This quiz concerns the DUF7674 family protein from Flavobacterium sp. and an antibody Fv, numbered sequentially along each chain.

Target: MKNQITNVYKQAERLAAITKTAIILGNITRAKKCLSVAESLFVSGTKETQNAITNVYVFSISQFIELR

Starting design, the first parent (VH and VL): VH: EVQLQQSGPELVKPGASVKISCKASGYTFTDYQMNWVKQSHGKSLEWIGDIDPEDGETSYNQKFKARATLTVDKSSSTAYMELRSLTSEDSAVYYCVKMDDMDPDDKDVEVWGTGTTVTVSS VL: DIVMTQSPASLAVSLGQRATISCRASKSLLDDGLNLLHWYQQKPGQPPKLLIYLGYNLESGVPVRFSGSGSGTDFTLNIHPVEEEDVATYYCQHRQPGSVTFGSGTKLEIK

Predicted starting complex, target first:
Amino acid sequence: MKNQITNVYKQAERLAAITKTAIILGNITRAKKCLSVAESLFVSGTKETQNAITNVYVFSISQFIELR
Amino acid sequence: EVQLQQSGPELVKPGASVKISCKASGYTFTDYQMNWVKQSHGKSLEWIGDIDPEDGETSYNQKFKARATLTVDKSSSTAYMELRSLTSEDSAVYYCVKMDDMDPDDKDVEVWGTGTTVTVSS
Amino acid sequence: DIVMTQSPASLAVSLGQRATISCRASKSLLDDGLNLLHWYQQKPGQPPKLLIYLGYNLESGVPVRFSGSGSGTDFTLNIHPVEEEDVATYYCQHRQPGSVTFGSGTKLEIK
């Protein structure tokens, strides 16, 4: 289910949360799928979507990985 | 509807190998890891390992790593678990399991296979 | 390696009363604010079924008379009111990358 697209920054936060949970549970296939979704959104998205993926999703995942 | 249909019961001798199949239907086979779990004589549950059906990448419980092999056939949506050098301690029910994300906002459901009973007897 | 100890090993409860099942882990199961402890039900002749995930979240289709609580190392599954269909063995489970661990199980019977 997709949330309202009018707030792509909240969507990016949610995708990051799902990705992190998949990683800590060891659901690696699902984590890879989440990363693929993020990539598709970046490639096909508006500038605002690209900013959300970079500044929210990628940043959040990078922080998560570094602090572990 | 998600279903995991496993192959039938096996009666084997010590030292032999067994290969169990798990045919998946009702979902995109390559979207979820396939896990394998052993249940000894109606009690203890032990995780054997998992496989990513997309690329065949595996993780194993160290206890089973030397004797277990997980594979998939993407074209038939079927996962396989081979267990070698069987002893009586390997007599158990073996399950394949589609584990999901455990996301409160996701309605995907974890599904267990029908189970395969392996009996190792001399 | 994480050891998970369930208690009691078996439990007999009257219909309509409360069943309380405990799972204790050898180290904290809290990771990134999530309690990585899950509860399964296994009825005779059936595969296990997920009931509760991440400490307290009910899986889809699970009645609200099941509840989970606890944090860190000590977790509880409550069933209230107990019904005849609840006769089963209950397992706790922990997951992390490369490792899935189950508790020893608690058998629930109706007395």

No structure or effect on binding here has been measured: all are computed, with each verdict resting on how a structure prediction model judged the interface.

## Design 1: VH D101S with VL L36W

Q: Can I order D101S (VH) / L36W (VL) without worrying about losing binding?

A: No, predicted binding drops by a large margin, so the starting design remains the parent. In the parent, VH Asp101 in CDR-H3 lies against the target's Arg30 and forms a salt bridge with it, while VL Leu36 in CDR-L1 packs on the target's Ile24. With both mutations, the model can no longer place the complex with confidence, so there are no new contacts to trust. Trp is much bulkier than Leu and may not fit against Ile24, but the two mutations come together and neither can be blamed alone.

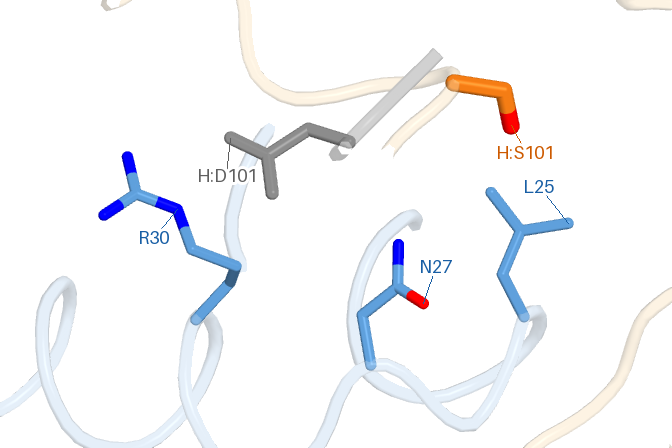
VH D101S modelled on the earlier design's pose, with the old side chain in gray, the new one in orange and target residues Leu25, Asn27 and Arg30 in blue. Dashes in these pictures mark polar contacts in a single prediction; the text goes by what most predictions agree on, which may be fewer bonds.

## Design 2: VL D32T with VL L36M

Q: Say whether D32T/L36M, both in VL, hurts or helps the binder's binding to the target.

A: It hurts, and the predicted loss is large; the parent is unchanged. Both positions are in CDR-L1. VL Asp32 packs on the target's Ile24 and Phe64, and VL Leu36 packs on Ile24 as well. The mutated version gives no reliable placement, so its contacts cannot be read. Met is still hydrophobic, whereas Thr gives up the negative charge of Asp. That lost charge may matter on a target with several basic residues, though this pair cannot settle the point.

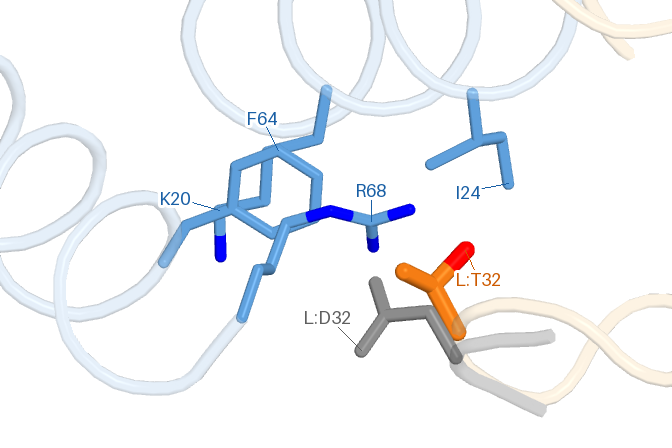
VL D32T modelled on the earlier design's pose, with target residues Lys20, Ile24, Phe64 and Arg68.

## Design 3: VH D101N

Q: Briefly: D101N in VH and binding?

A: Improves it, by prediction, and this design becomes the parent. The old Asp101 packs on the target's Arg30 and forms a salt bridge with it. Asn101 keeps the packing but, being neutral, loses the salt bridge. Arg30 does not go unpaired: VH Asp103, also in CDR-H3, now forms a salt bridge with it instead of with the target's Arg14. VH Tyr32 loses its packing on Arg30. A likely reading is that Arg30 needs an acidic partner, but that position 103 can supply it.

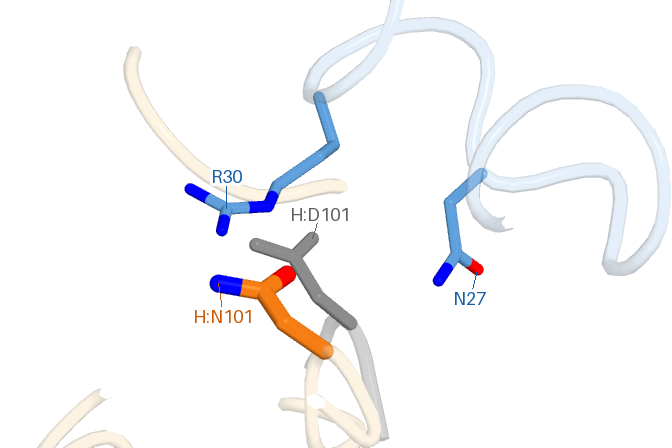
VH D101N beside target residues Asn27 and Arg30.

## Design 4: VL D32Y with VL L36R

Q: Does D32Y/L36R, both in VL, strengthen or weaken the complex with the target?

A: It weakens it, with a large predicted loss, and the D101N design stays the parent. Here VL Asp32 packs on the target's Phe64 and VL Leu36 on its Ile24. After the mutations, the model finds no arrangement it trusts. Arg puts a positive charge where a hydrophobic side chain met Ile24, a poor match that may explain part of the loss. Tyr also removes the acid at position 32, so the blame remains shared.

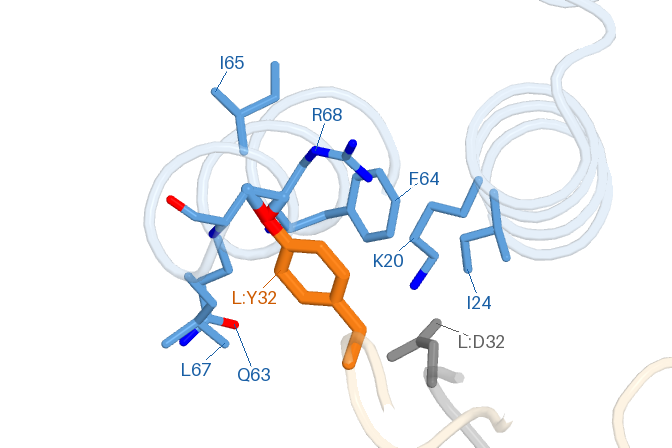
VL D32Y with the nearby target residues, including Lys20, Ile24, Phe64 and Arg68.

## Design 5: VH Q33K

Q: Can I order Q33K in VH without worrying about losing binding?

A: No, binding is predicted to drop, and the parent stays as it was. VH Gln33 in CDR-H1 hydrogen-bonds to the backbone of the target's Gly26, Ile28 and Thr29, and packs on Asn27, Ile28 and Thr29. With Lys33 the predicted placement becomes too uncertain to show what replaces those contacts. The added positive charge, on a target surface that already carries Arg30, Lys32 and Lys33, is a plausible cause. This mutation is tested alone, so the verdict belongs to it, in this parent.

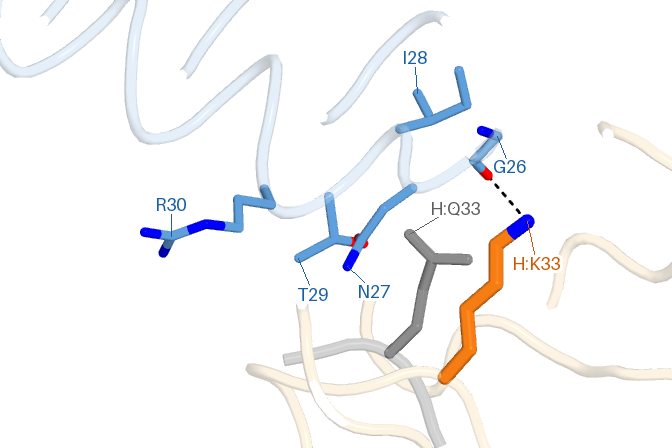
VH Q33K with target residues Gly26, Asn27, Ile28, Thr29 and Arg30.

## Design 6: VH Q33K and D52G with VL P97A

Q: Say whether Q33K/D52G (VH) / P97A (VL) hurts or helps the binder's binding to the target.

A: It helps, according to the model, and this becomes the parent. Lys33 now hydrogen-bonds to the backbone of the target's Gly26. VH Asp52 in CDR-H2 had a hydrogen bond to Thr29 and a salt bridge with Lys32; Gly52 has no steady contact. VL Pro97 in CDR-L3 packed on Ile24 and Gly26, while Ala97 forms a backbone-to-backbone hydrogen bond with Ile24. Elsewhere, VL Asp32 gains a salt bridge with the target's Lys20, as VH Asp55 and Glu57 lose theirs with Lys32. The new hydrogen bonds and the Lys20 pairing may outweigh the losses. Q33K does not help by itself, so its companions matter, but their shares are unknown.

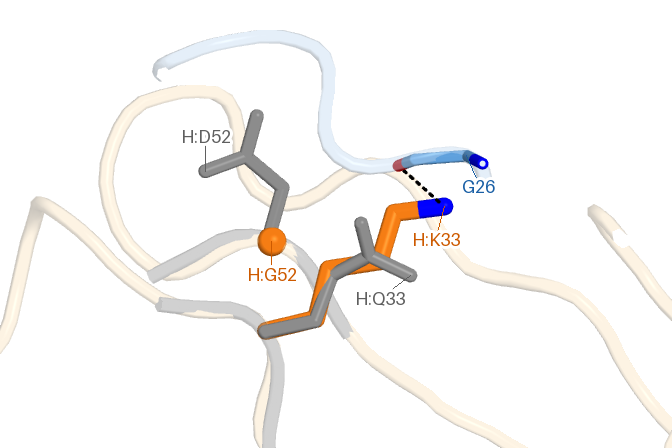
VH Q33K/D52G near target residue Gly26, with the old binder laid onto the new pose.

## Design 7: VH D100P with VL N35Q

Q: Briefly: D100P (VH) / N35Q (VL) and binding?

A: Improves it, the model predicts, and the pair is carried into the new parent. Neither position does much at the interface: VH residue 100 in CDR-H3 only grazes the target's Asn27 before and after, and VL residue 35 in CDR-L1 has no steady contact either way. Around them, VH Asp105 gains packing on Ile18. However, VH Asn101 loses a hydrogen bond to Asn27, VH Asp106 its salt bridge with Arg30, and VL Arg95 its packing on Leu25. These contacts do not explain the gain. Proline is more rigid than Asp and might steady the loop, but that is only a guess.

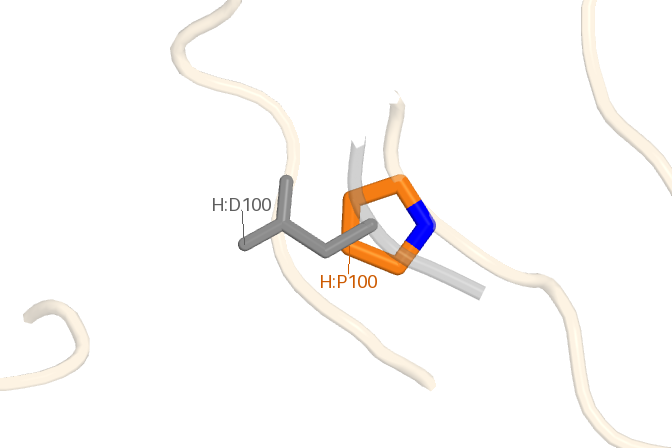
VH D100P, with no target residue close enough to be drawn.

## Design 8: VH D108S with VL G55A

Q: Does D108S (VH) / G55A (VL) strengthen or weaken the complex with the target?

A: It strengthens it, again by prediction, and the design becomes the parent. VH residue 108 is in CDR-H3 and VL residue 55 in CDR-L2. Neither touches the target steadily before or after the change, and no other contact is seen to shift. The interface therefore offers no explanation, and the pair does not show which mutation matters.

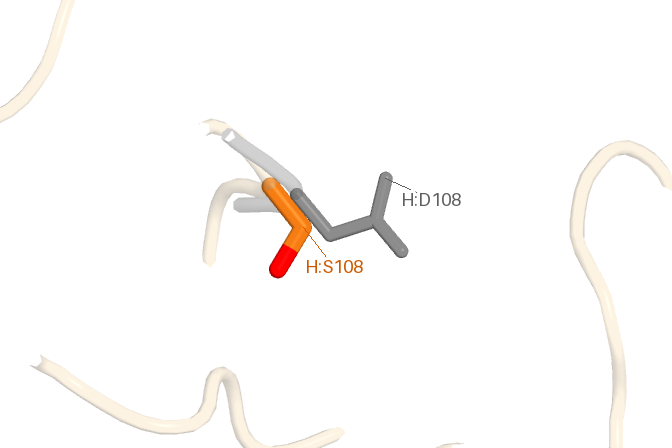
VH D108S, with no target residue close enough to be drawn.

## Design 9: VH K33Y with VH N101V

Q: Can I order K33Y/N101V, both in VH, without worrying about losing binding?

A: No, a large loss of binding is predicted, and the parent is kept. Lys33 hydrogen-bonds to the backbone of the target's Leu25 and Gly26 and packs on Gly26; Tyr33 packs on Ile28 instead. Asn101 makes a hydrogen bond through its own backbone to Asn27 and packs on Arg30; Val101 keeps only the packing. VH Asp103 and Asp105 also come away from Ile18. New salt bridges, from VH Asp55 to Lys32 and from VH Asp106 to Arg30, evidently do not compensate. The lost hydrogen bonds are a reasonable suspect, shared between the two mutations.

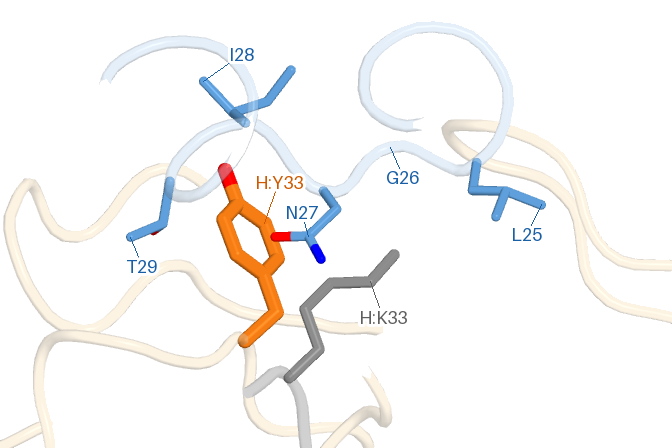
VH K33Y with target residues Leu25, Gly26, Asn27, Ile28 and Thr29.

## Design 10: VH N101T and D103L with VL L34E

Q: Say whether N101T/D103L (VH) / L34E (VL) hurts or helps the binder's binding to the target.

A: It hurts, with a large predicted loss, so the parent stands. In the parent, Asn101 has its backbone hydrogen bond to the target's Asn27 and packs on Arg30. VH Asp103 packs on Ile18 and forms a salt bridge with Arg30, and VL Leu34 in CDR-L1 packs on Thr21. None of the replacements can be located with confidence. Leu cannot form the salt bridge that Asp103 makes, a likely contributor, but three mutations together hide their separate effects.

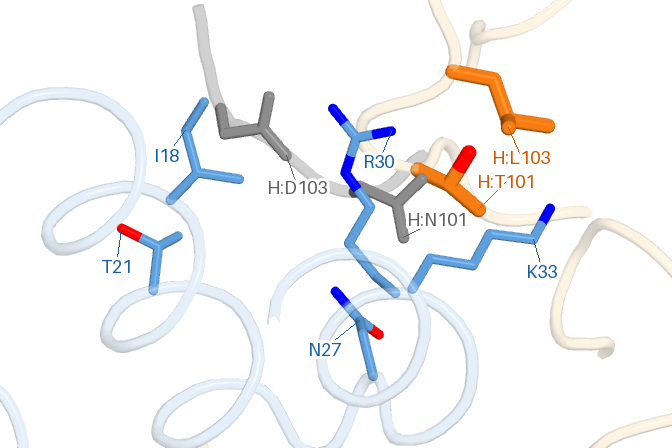
VH N101T/D103L modelled on the earlier design's pose, with target residues Ile18, Thr21, Asn27, Arg30 and Lys33.

## Design 11: VL A97G

Q: Briefly: A97G in VL and binding?

A: Impairs it, with a large predicted drop, and the parent does not change. Ala97 in CDR-L3 shares a backbone-to-backbone hydrogen bond with the target's Ile24. With Gly97, the model loses its confident placement, and that contact can no longer be relied on. Gly is more flexible than Ala, which may make the loop harder to hold in position. As the only mutation, A97G accounts for the whole predicted loss.

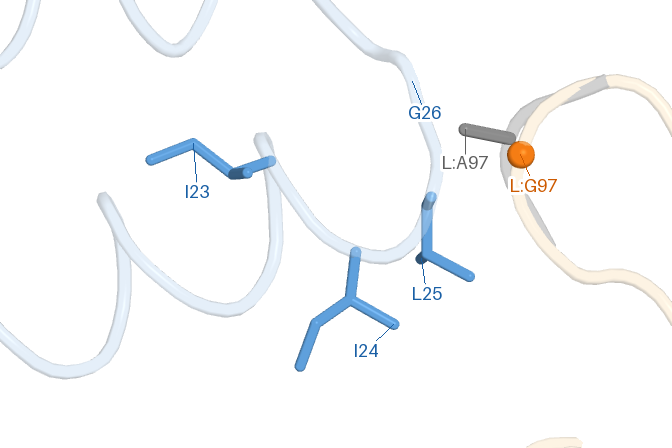
VL A97G modelled on the earlier design's pose, with target residues Ile23, Ile24, Leu25 and Gly26.

## Design 12: VH N101D with VH M102P

Q: Does N101D/M102P, both in VH, strengthen or weaken the complex with the target?

A: It weakens it, and the predicted loss is large; the parent remains. On contacts alone this is surprising. Asp101 regains a salt bridge with the target's Arg30, hydrogen-bonds to Asn27 and packs on Leu25 and Arg30. Pro102 still packs on Leu25, as Met102 does. VH Lys33 also gains packing on Asn27, and VH Asp106 a salt bridge with Arg30. The contacts do not explain the loss, and the two mutations cannot be separated.

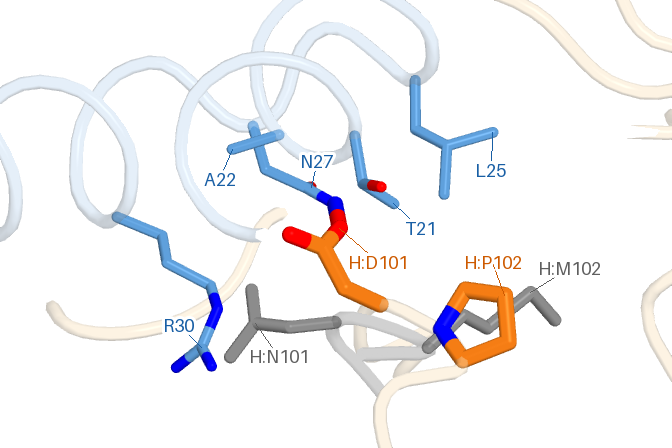
VH N101D/M102P with target residues Thr21, Ala22, Leu25, Asn27 and Arg30.

## Design 13: VH N101H with VH D103W

Q: Can I order N101H/D103W, both in VH, without worrying about losing binding?

A: No, binding is expected to fall sharply, and the parent is retained. Asn101 brings its backbone hydrogen bond to the target's Asn27 and its packing on Arg30; Asp103 brings packing on Ile18 and a salt bridge with Arg30. The mutated loop has no dependable predicted position. Trp is large and uncharged, so it cannot replace the acid that pairs with Arg30. That probably contributes, though N101H may too.

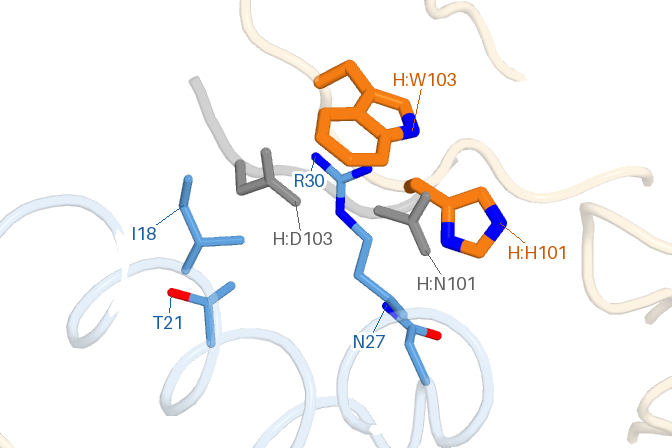
VH N101H/D103W modelled on the earlier design's pose, with target residues Ile18, Thr21, Asn27 and Arg30.

## Design 14: VH E54W with VH D55F

Q: Say whether E54W/D55F, both in VH, hurts or helps the binder's binding to the target.

A: It hurts, by a large predicted margin, and the parent holds. Both residues are in CDR-H2 and make only marginal contact: Glu54 with the target's Thr29, Asp55 with its Ile28 and Lys32. The model cannot settle where the two aromatic replacements go. They are bulky and remove two negative charges near Lys32, and either property could be responsible.

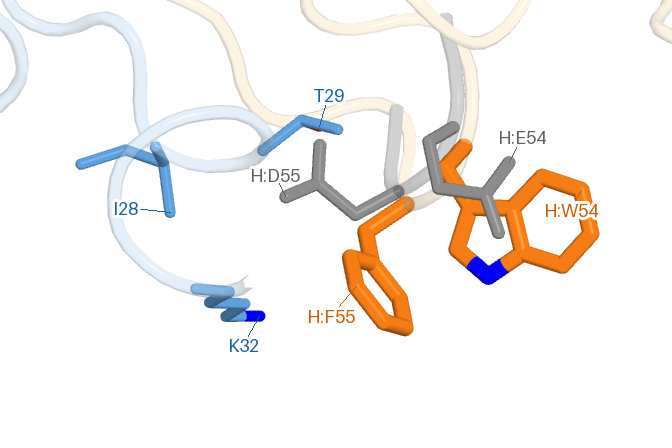
VH E54W/D55F modelled on the earlier design's pose, with target residues Ile28, Thr29 and Lys32.

## Design 15: VH D31N with VH M102P

Q: Briefly: D31N/M102P, both in VH, and binding?

A: Impairs it, with a large predicted loss, leaving the parent in place. Asp31 in CDR-H1 forms a salt bridge with the target's Lys33, and Met102 in CDR-H3 packs on Leu25. Neither replacement has a trustworthy position. Neutral Asn cannot form that salt bridge, which may be part of the cause, but M102P is present as well.

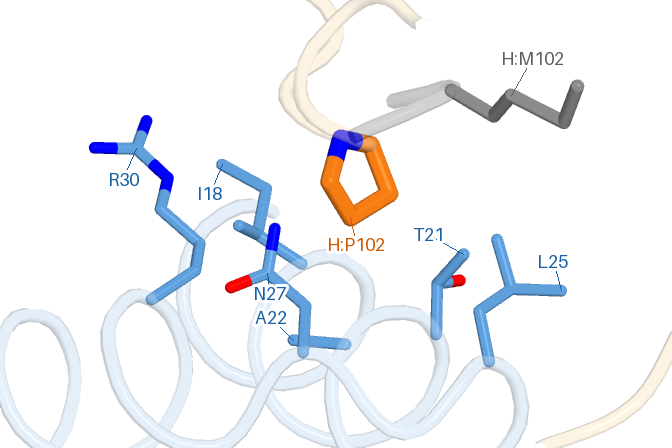
VH M102P with target residues Ile18, Thr21, Ala22, Leu25, Asn27 and Arg30.

## The final design

The best design overall is the one completed by D108S/G55A. It is predicted to bind far better than the starting design, and its modelled interface is confident. It carries Q33K, D52G, D100P, D101N and D108S in VH, and N35Q, G55A and P97A in VL.

Final design (VH and VL): VH: EVQLQQSGPELVKPGASVKISCKASGYTFTDYKMNWVKQSHGKSLEWIGDIGPEDGETSYNQKFKARATLTVDKSSSTAYMELRSLTSEDSAVYYCVKMPNMDPDDKSVEVWGTGTTVTVSS VL: DIVMTQSPASLAVSLGQRATISCRASKSLLDDGLQLLHWYQQKPGQPPKLLIYLAYNLESGVPVRFSGSGSGTDFTLNIHPVEEEDVATYYCQHRQAGSVTFGSGTKLEIK

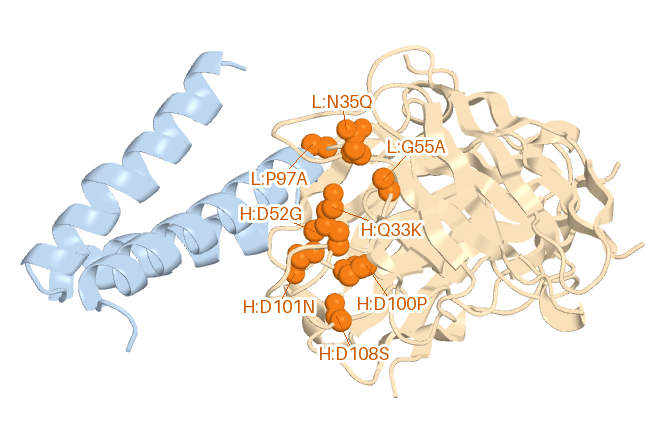
The whole final complex, with the target in pale blue, the binder in pale orange and the side chains that differ from the start as orange spheres.

## What this target wants from a binder

Q: Which positions carry the predicted interface, and what does each need?

A: The predictions favor acids placed against the target's basic residues: VH Asp31 for Lys33, VH Asp103 for Arg30, VH Asp105 for Arg14, and in VL, Asp31 for Arg68 and Asp32 for Lys20. Every design that replaces VH Asp31, VH Asp103 or VL Asp32 loses heavily, though always with another mutation present. Not every acid is needed: D101N alone helps, and D52G belongs to a group that helps.

They also favor hydrophobic side chains where the target offers Ile24 and Leu25. VL Leu36 and VH Met102 are best left alone, since every design changing them fares far worse, again never in isolation. VL Leu34 on Thr21 has only one, crowded test.

At VH 101, Asn is the safest choice; Ser, Val, Thr, Asp and His all appear in losing combinations. At VL 97, Ala suits the backbone contact with Ile24, and Gly alone is costly. At VH 33, Lys depends on its surroundings: it hurts alone but is part of a group that helps.

Q: What should be avoided?

A: The predictions advise against bulky aromatics in place of acids in CDR-H2 and at VH 103, and against Pro at VH 102. Gains can also come from positions with little or no target contact, as with D100P/N35Q and D108S/G55A, for reasons the contacts do not reveal.